# Designing a minibinder against a Chloroflexota PHP domain

The chemical problem at this site was how to cover a surface that mixes charged side chains, histidines, aromatic rings and loop backbone. Polar groups need partners when they give up water, while exposed rings invite nonpolar cover, and here the two lay side by side. The target was a PHP domain-containing protein from Chloroflexota, possibly just one domain of it, and the binder was a 74-residue miniprotein.

Target sequence: MAGGLVLDLHVHTTAGSADASLRAAVLGGAARAAGLHGVLVTEHFRRWTEWEVRAVAEAQGILVIPAREWSTPLGHVLAIGLSAEDPGLRDIERLRRAADEEGALLVAAHPFRYFFDPPRPGLHPVTWRTEDPEEAATLPLFRYVDAVEVANGNCTARENAFAAAVAAVLGLPGTGGSDAHYADDLGRQVSLLPHGVHDPATLIEAIRCGAVRVLAGRDLGQFTTHPSGSSIEEVRPPLL

Starting binder: DDFTPQQQSDANNDLLEDAGINPFDPNQDPNNPEAKKKIKEFFKRMGLKTKKDYKKKFKHKAKKYGPVIFKFLK

All structures and outcomes here were computed from models of the interface, not measured.

The binder began with its first helix lying across the site. Its Asp10 and Asp18 formed salt bridges with target Arg113 and Arg90, while its Asn13 and Asp14 supplied hydrogen bonds. The following loop rested against target Phe45. Each candidate carried two replacements and was compared with the working design, meaning the best one up to that point.

## The N-terminal end and the target's Leu123 loop

Predicted binding by the Gln6Asn + Gln7Met candidate trailed far behind that of the working design. Binder Gln6 had rested on target Arg113, and Gln7 on target Tyr114, Arg120 and Leu123. The shorter Asn6 only grazed target Asn154, while Met7 lay against target His181. Binder Asp10 also lost its hydrogen bond to target Tyr114, suggesting that this end of the helix had shifted.

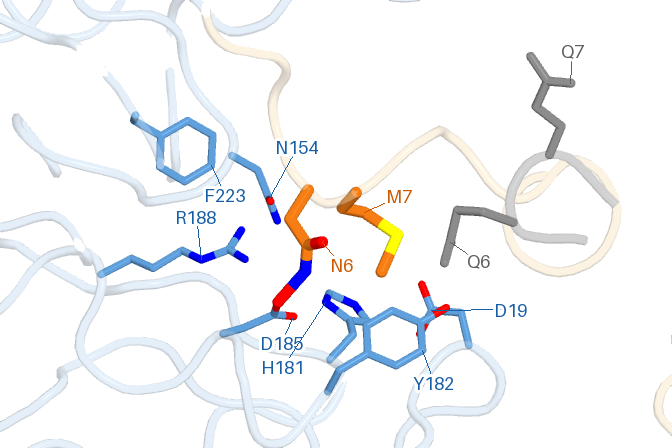
Gln6Asn + Gln7Met near target Asn154, His181 and Tyr182, with the old binder laid onto the new pose, old side chains gray, new ones orange and target residues blue. Throughout, dashed lines are the polar contacts of just the one model drawn; a bond that most other predictions lack is treated as absent in the text.

With Phe3Leu + Lys55Glu, modelled binding held about steady. Binder Phe3 had leaned on target Leu123, whereas Leu3 merely brushed target Arg120. Binder position 55 had no lasting target contact with either charge. The ring at position 3 therefore seemed dispensable in this setting, but the pair was not adopted.

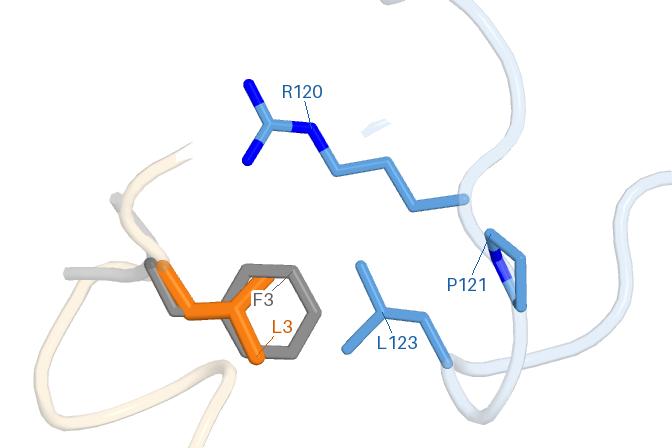
Phe3Leu beside target Arg120, Pro121 and Leu123.

Gln7Asn + Asn22Ile left the binder much weaker in the prediction, with no reliable placement on the target. Asn7 had less reach than the glutamine that met target Tyr114, Arg120 and Leu123. Isoleucine lacked the amide through which binder Asn22 had bonded to the backbone of target Phe45. Either loss could have mattered.

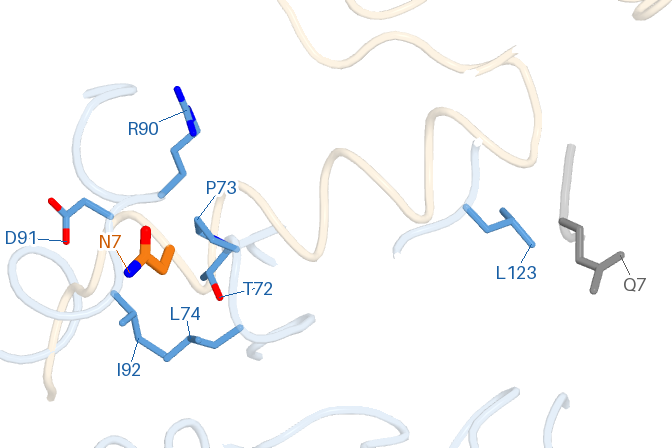
Gln7Asn laid onto the earlier design's pose, with target Leu74, Arg90 and Leu123 among the residues drawn.

## The first helix across target Asp19, Phe45 and Trp70

Computed binding by the Glu17Phe + Met46Phe candidate surpassed that of the working design. Binder Glu17 had touched target Phe45 and Ser71, hydrogen bonding to the latter's backbone. Phe17 gave up that bond but spread across target His44, Phe45, Trp70, Ser71 and Arg90, keeping its own backbone bond to Arg90. Binder Phe46 hardly reached target Gly122, on which the methionine had rested. A ring settling among aromatic neighbours was the likelier explanation, though it was not tested alone. This pair entered the working design.

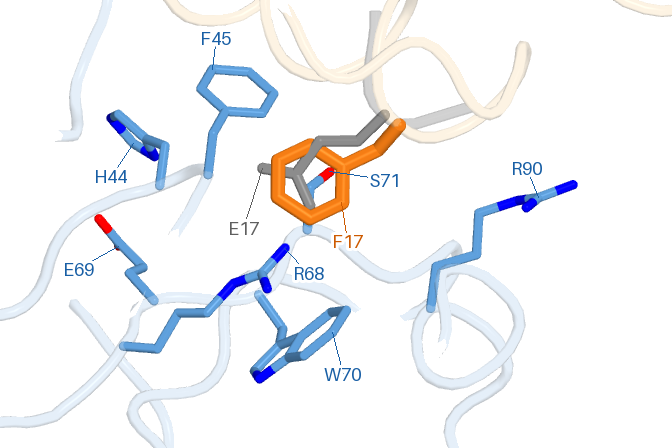
Glu17Phe among target His44, Phe45, Trp70, Ser71 and Arg90.

With Asn13Glu + Phe17Glu, predicted binding weakened. Binder Asn13 had hydrogen bonded to target Asp19 and His44. Glu13 kept the His44 bond but put a negative charge beside Asp19, and unlike an amide, a carboxylate normally has no hydrogen to donate. Restoring binder Glu17 also surrendered the packing against target His44, Trp70 and Arg90. Both changes plausibly contributed.

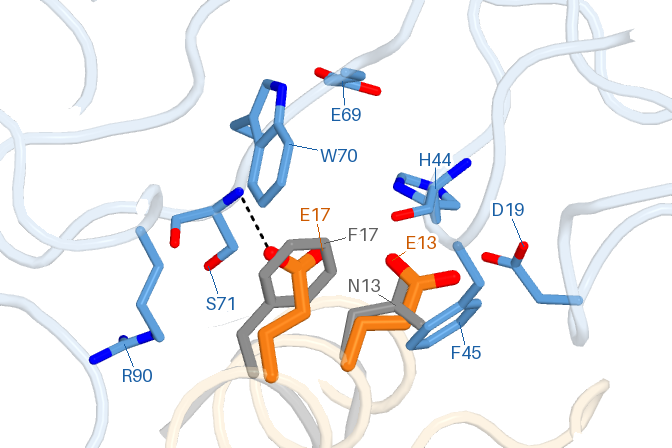
Asn13Glu + Phe17Glu with target Asp19, His44, Phe45 and Trp70.

Asn13Leu + Leu16Arg made for a far weaker predicted binder, whose position on the target was uncertain. Leucine is close to asparagine in size but could not supply the bonds to target Asp19 and His44. Arginine, meanwhile, put a charge where binder Leu16 had given target Phe45 nonpolar cover.

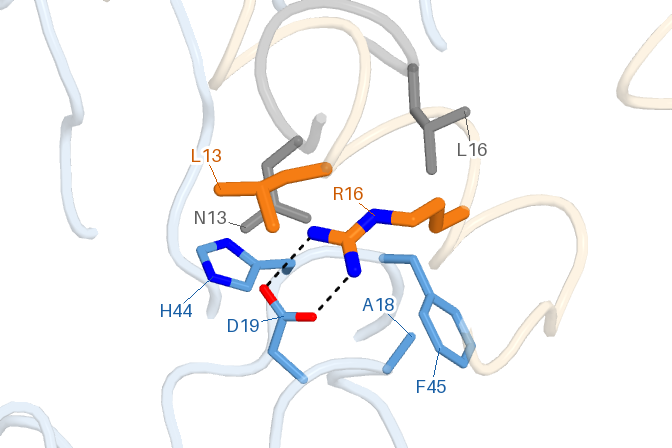
Asn13Leu + Leu16Arg near target Ala18, Asp19, His44 and Phe45.

## The flanking loops and the helix's polar face

Modelled binding by the Phe3Tyr + Ala11Glu candidate fell short of the working design's. Binder Phe3 had by then been touching target Arg120 and Leu123, and Tyr3 kept only Arg120. Glu11, like the alanine before it, barely met target Leu123. Binder Lys61 gained a bond to the backbone of target Asp19, but binder Asp14 lost its bond to target His76, perhaps disturbed by the new acid one helical turn away.

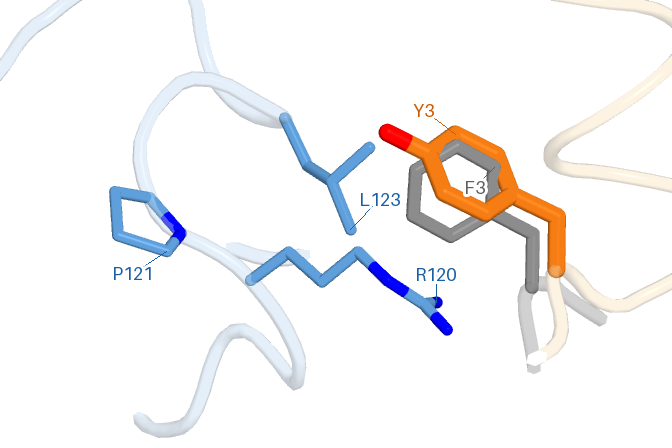
Phe3Tyr beside target Arg120, Pro121 and Leu123.

With Ser9Lys + Ile21Leu, expected binding dropped sharply, and no dependable pose emerged. Binder Ser9 had sat against target Asp19 and hydrogen bonded to it, while binder Ile21 only skimmed target Phe45. Lysine near an aspartate sounds attractive, but its long chain may not have fitted where a small hydroxyl did. The change at position 21 could not be excluded as a cause.

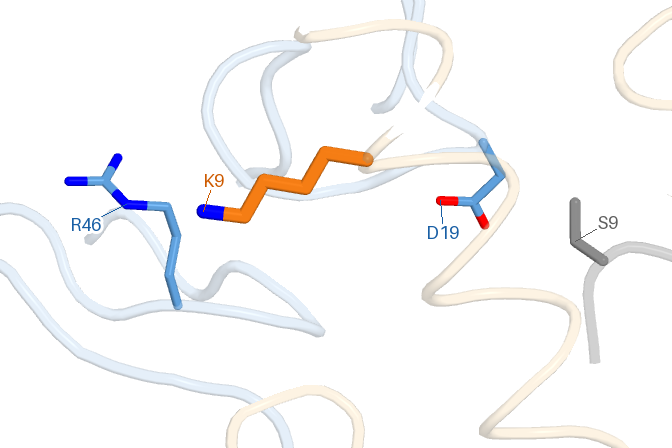
Ser9Lys laid onto the earlier design's pose, near target Asp19 and Arg46.

Asp14Ala + Asn22Leu left a much poorer binder by prediction, again without a trustworthy placement. Binder Asp14 had bonded to target Ser71 and His76, and binder Asn22 to the backbone of target Phe45. Neither new side chain could hydrogen bond, so the pair probably removed two anchors at once.

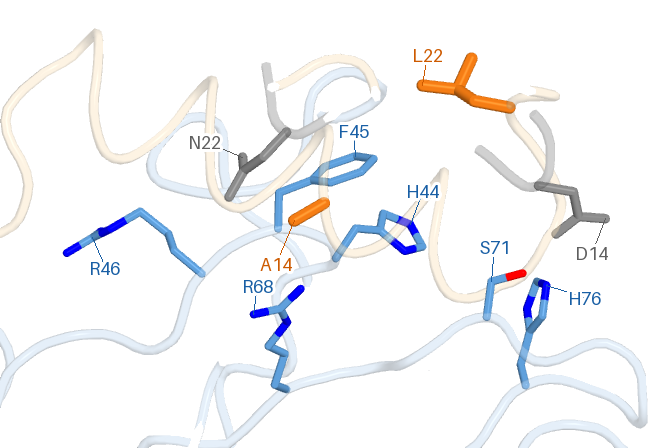
Asp14Ala + Asn22Leu laid onto the earlier design's pose, with target Phe45, Ser71 and His76.

Predicted binding by the Phe3Tyr + Pro23Met candidate resembled that of the working design, which was retained. This time Tyr3 held both target Arg120 and Leu123 and added a bond to the backbone of target Pro121. Met23 kept the proline's contact with target Phe45 and also reached target Ala18. Binder Lys64, however, lost its bonds to target Ala20 and Ser21. Tyrosine was evidently tolerable at position 3, which cast suspicion on Ala11Glu in the earlier pairing.

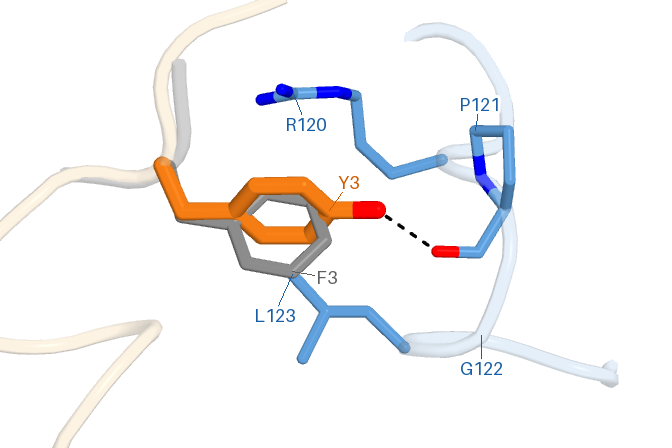
Phe3Tyr with target Arg120, Pro121, Gly122 and Leu123.

## The supporting helices and the target's outer loops

With Arg45Ile + Lys64Ala, computed binding improved. Binder Arg45 had scarcely touched target Gly122, whereas Ile45 settled against target Pro121, a natural partner for a branched hydrocarbon. Binder Lys64 had contacted target Asp19 and bonded to the Ala20 backbone and Ser21, yet Ala64 only grazed target Ala18. Binder Asp10 also gained packing against target Tyr114. The new packing may have outweighed a flexible lysine's hydrogen bonds, but the two effects were not separated. Both replacements were carried forward.

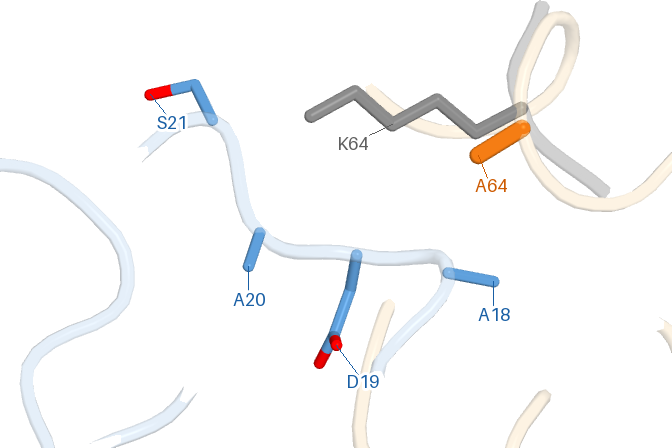
Lys64Ala beside target Ala18, Asp19, Ala20 and Ser21.

## Around target Ser71, His76 and Phe45

Asp14Leu + Leu16Met left the binder far weaker in the model. Leu14 had only glancing contact with target Ser71 and Gly122, in place of the aspartate's bonds to Ser71 and His76. Met16 still lay on target Phe45, as the leucine had, but binder Phe17 came away from target Trp70. The lost polar bonds looked the more likely cause.

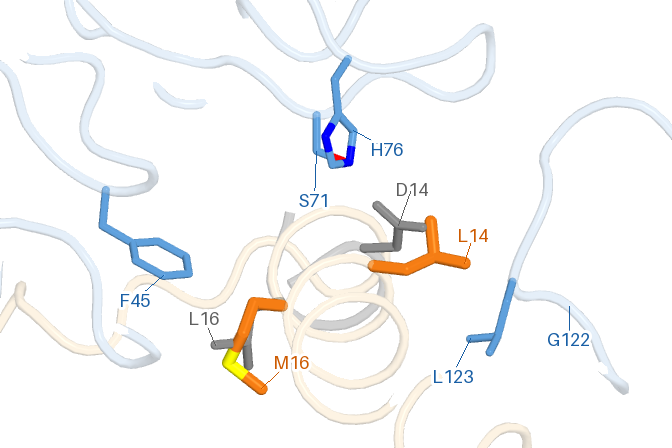
Asp14Leu + Leu16Met with target Phe45, Ser71, His76 and Gly122.

Expected binding by the Phe24Val + Tyr65His candidate was far below the working design's, and its pose was unresolved. Binder Phe24 had covered the target loop from Ala15 to Ala18 as well as target Phe45, a span that valine was probably too small to fill. Histidine also offered a smaller, more polar ring where binder Tyr65 had rested on target Ala18 and Asp19.

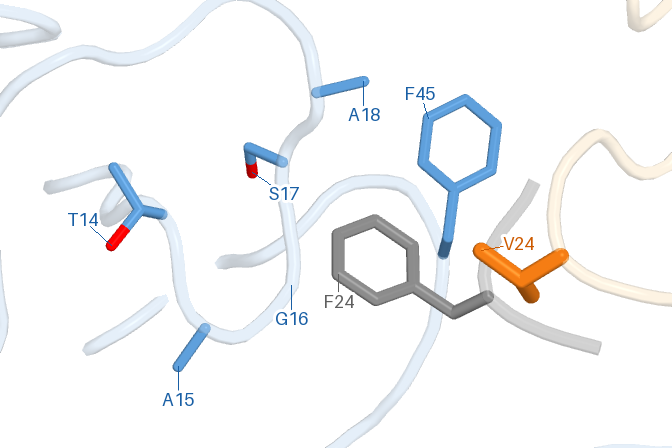
Phe24Val against the target loop from Thr14 to Ala18 and target Phe45.

With Asp14Gln + Asn22Asp, predicted binding weakened greatly. Gln14 kept the bond to target Ser71 but lost the one to target His76. Asp22 hardly touched target Phe45 and made no backbone bond, as would be expected if the asparagine had been the donor. Binder Phe17 and Ile45 also lost contact with target Trp70 and Pro121, respectively. Simply staying polar was not enough for this pair.

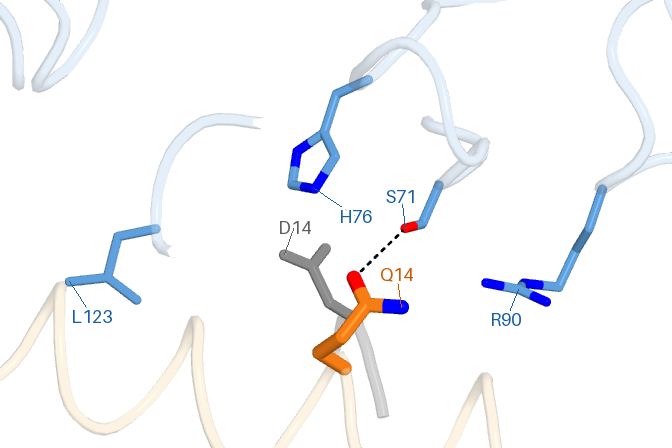
Asp14Gln near target Ser71, His76, Arg90 and Leu123.

## Target Arg113 and the neighbourhood of Phe45

Asp10Thr + Leu16Tyr produced a far weaker binder, as modelled. Thr10 merely rested on target Arg113, forfeiting the aspartate's salt bridge there and its hydrogen bond to target Tyr114. Tyr16 preserved the leucine's contact with target Phe45. Binder Asp14 picked up a salt bridge to Arg113, but binder Ser9 lost its bond to target Asp19, suggesting a rearrangement that did not make up the loss.

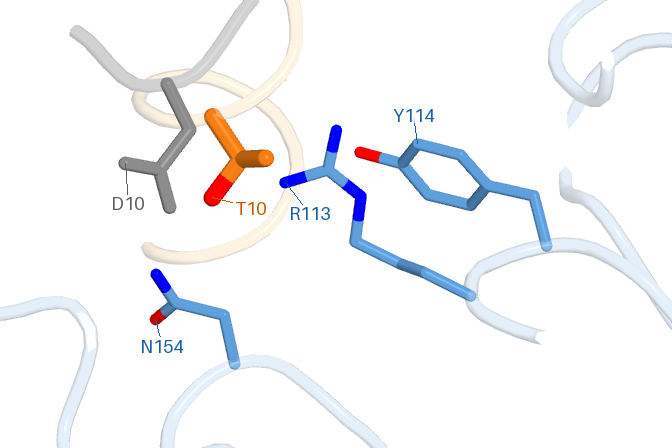
Asp10Thr with target Arg113, Tyr114 and Asn154, the old binder laid onto the new pose.

Computed binding by the Asn22Ile + Phe46Gln candidate lagged far behind that of the working design, with no convincing pose. Isoleucine again removed the amide that bonded to the backbone of target Phe45. Glutamine replaced binder Phe46, a ring that had come to rest on target Pro121, so nonpolar cover may have been lost too.

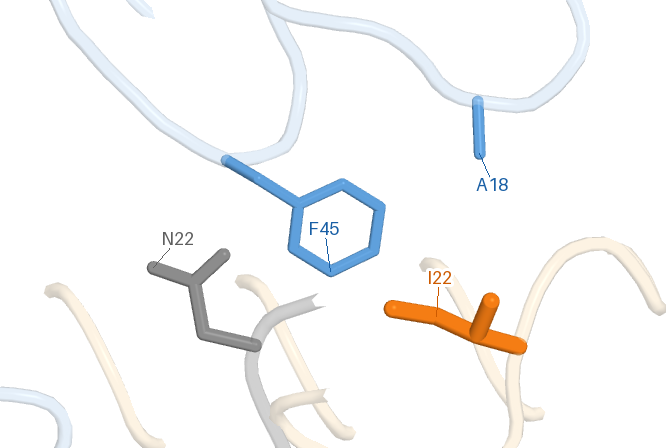
Asn22Ile laid onto the earlier design's pose, beside target Ala18 and Phe45.

With Phe3Ile + Asn22Trp, predicted binding fell steeply, and the binder could not be placed reliably. Binder Phe3 had been touching target Pro119, Arg120 and Leu123, while tryptophan was far bulkier than the asparagine beside target Phe45. Since position 3 had accepted leucine and tyrosine, position 22 was the stronger suspect.

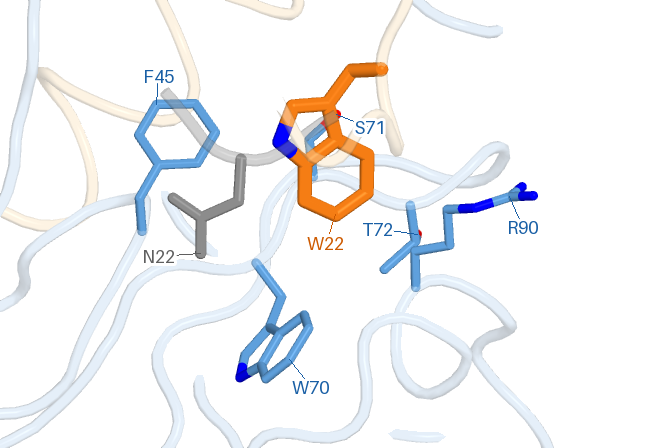
Asn22Trp laid onto the earlier design's pose, with target Phe45, Trp70, Ser71 and Arg90.

Asp14Glu + Phe17Asp left the binder much weaker by computation. Glu14 kept the charge but lost the bonds to target Ser71 and His76, hinting that side-chain length mattered. Asp17 bonded to Ser71 and touched target Arg90, but abandoned the ring's contacts with target His44, Phe45 and Trp70.

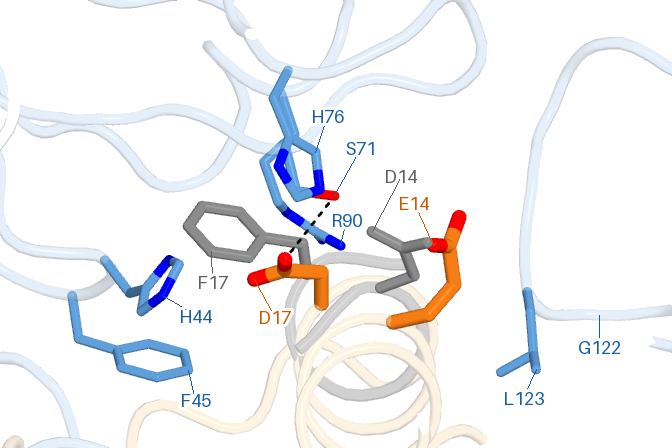
Asp14Glu + Phe17Asp among target His44, Phe45, Ser71, His76 and Arg90.

## What this target wants from a binder

The best design overall carried Glu17Phe + Arg45Ile + Met46Phe + Lys64Ala. Its interface was confidently modelled, and its predicted binding was far better than the starting binder's.

Final binder: DDFTPQQQSDANNDLLFDAGINPFDPNQDPNNPEAKKKIKEFFKIFGLKTKKDYKKKFKHKAKAYGPVIFKFLK

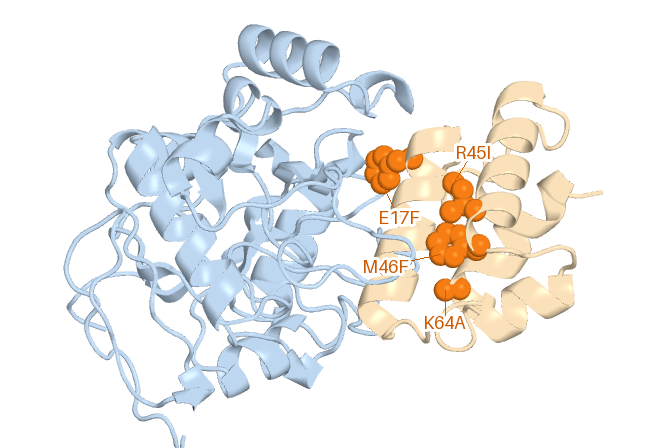
The whole final complex, with the target pale blue, the binder pale orange and side chains that differ from the start shown as orange spheres.

The predictions favored short polar side chains along the binder's first helix: Ser9 for target Asp19, Asp10 for Arg113 and Tyr114, Asn13 for Asp19 and His44, and Asp14 for Ser71 and His76. Binder Asn22 supplied an amide for the backbone of target Phe45. Every candidate that altered position 14 or 22 fared far worse, although each carried a second replacement. Binder Gln6, Gln7 and Asp18 also stayed in contact, the last through an unchallenged salt bridge to target Arg90.

Around those bonds, the models favored nonpolar cover. Binder Phe17 lay among target His44, Phe45 and Trp70, with Leu16 and Phe24 also against Phe45, while binder Ile45 and Phe46 met target Pro121. Binder positions 3, 23 and 55 appeared more forgiving, and Lys64 was expendable alongside Arg45Ile.

The predictions argued against an acid at binder position 13 or 17, shrinking the ring at 24, removing the charge at 10, and lengthening or stripping the polar side chains at 9, 14 and 22. They favored adding hydrophobic contact beside the hydrogen-bond network while keeping its geometry intact.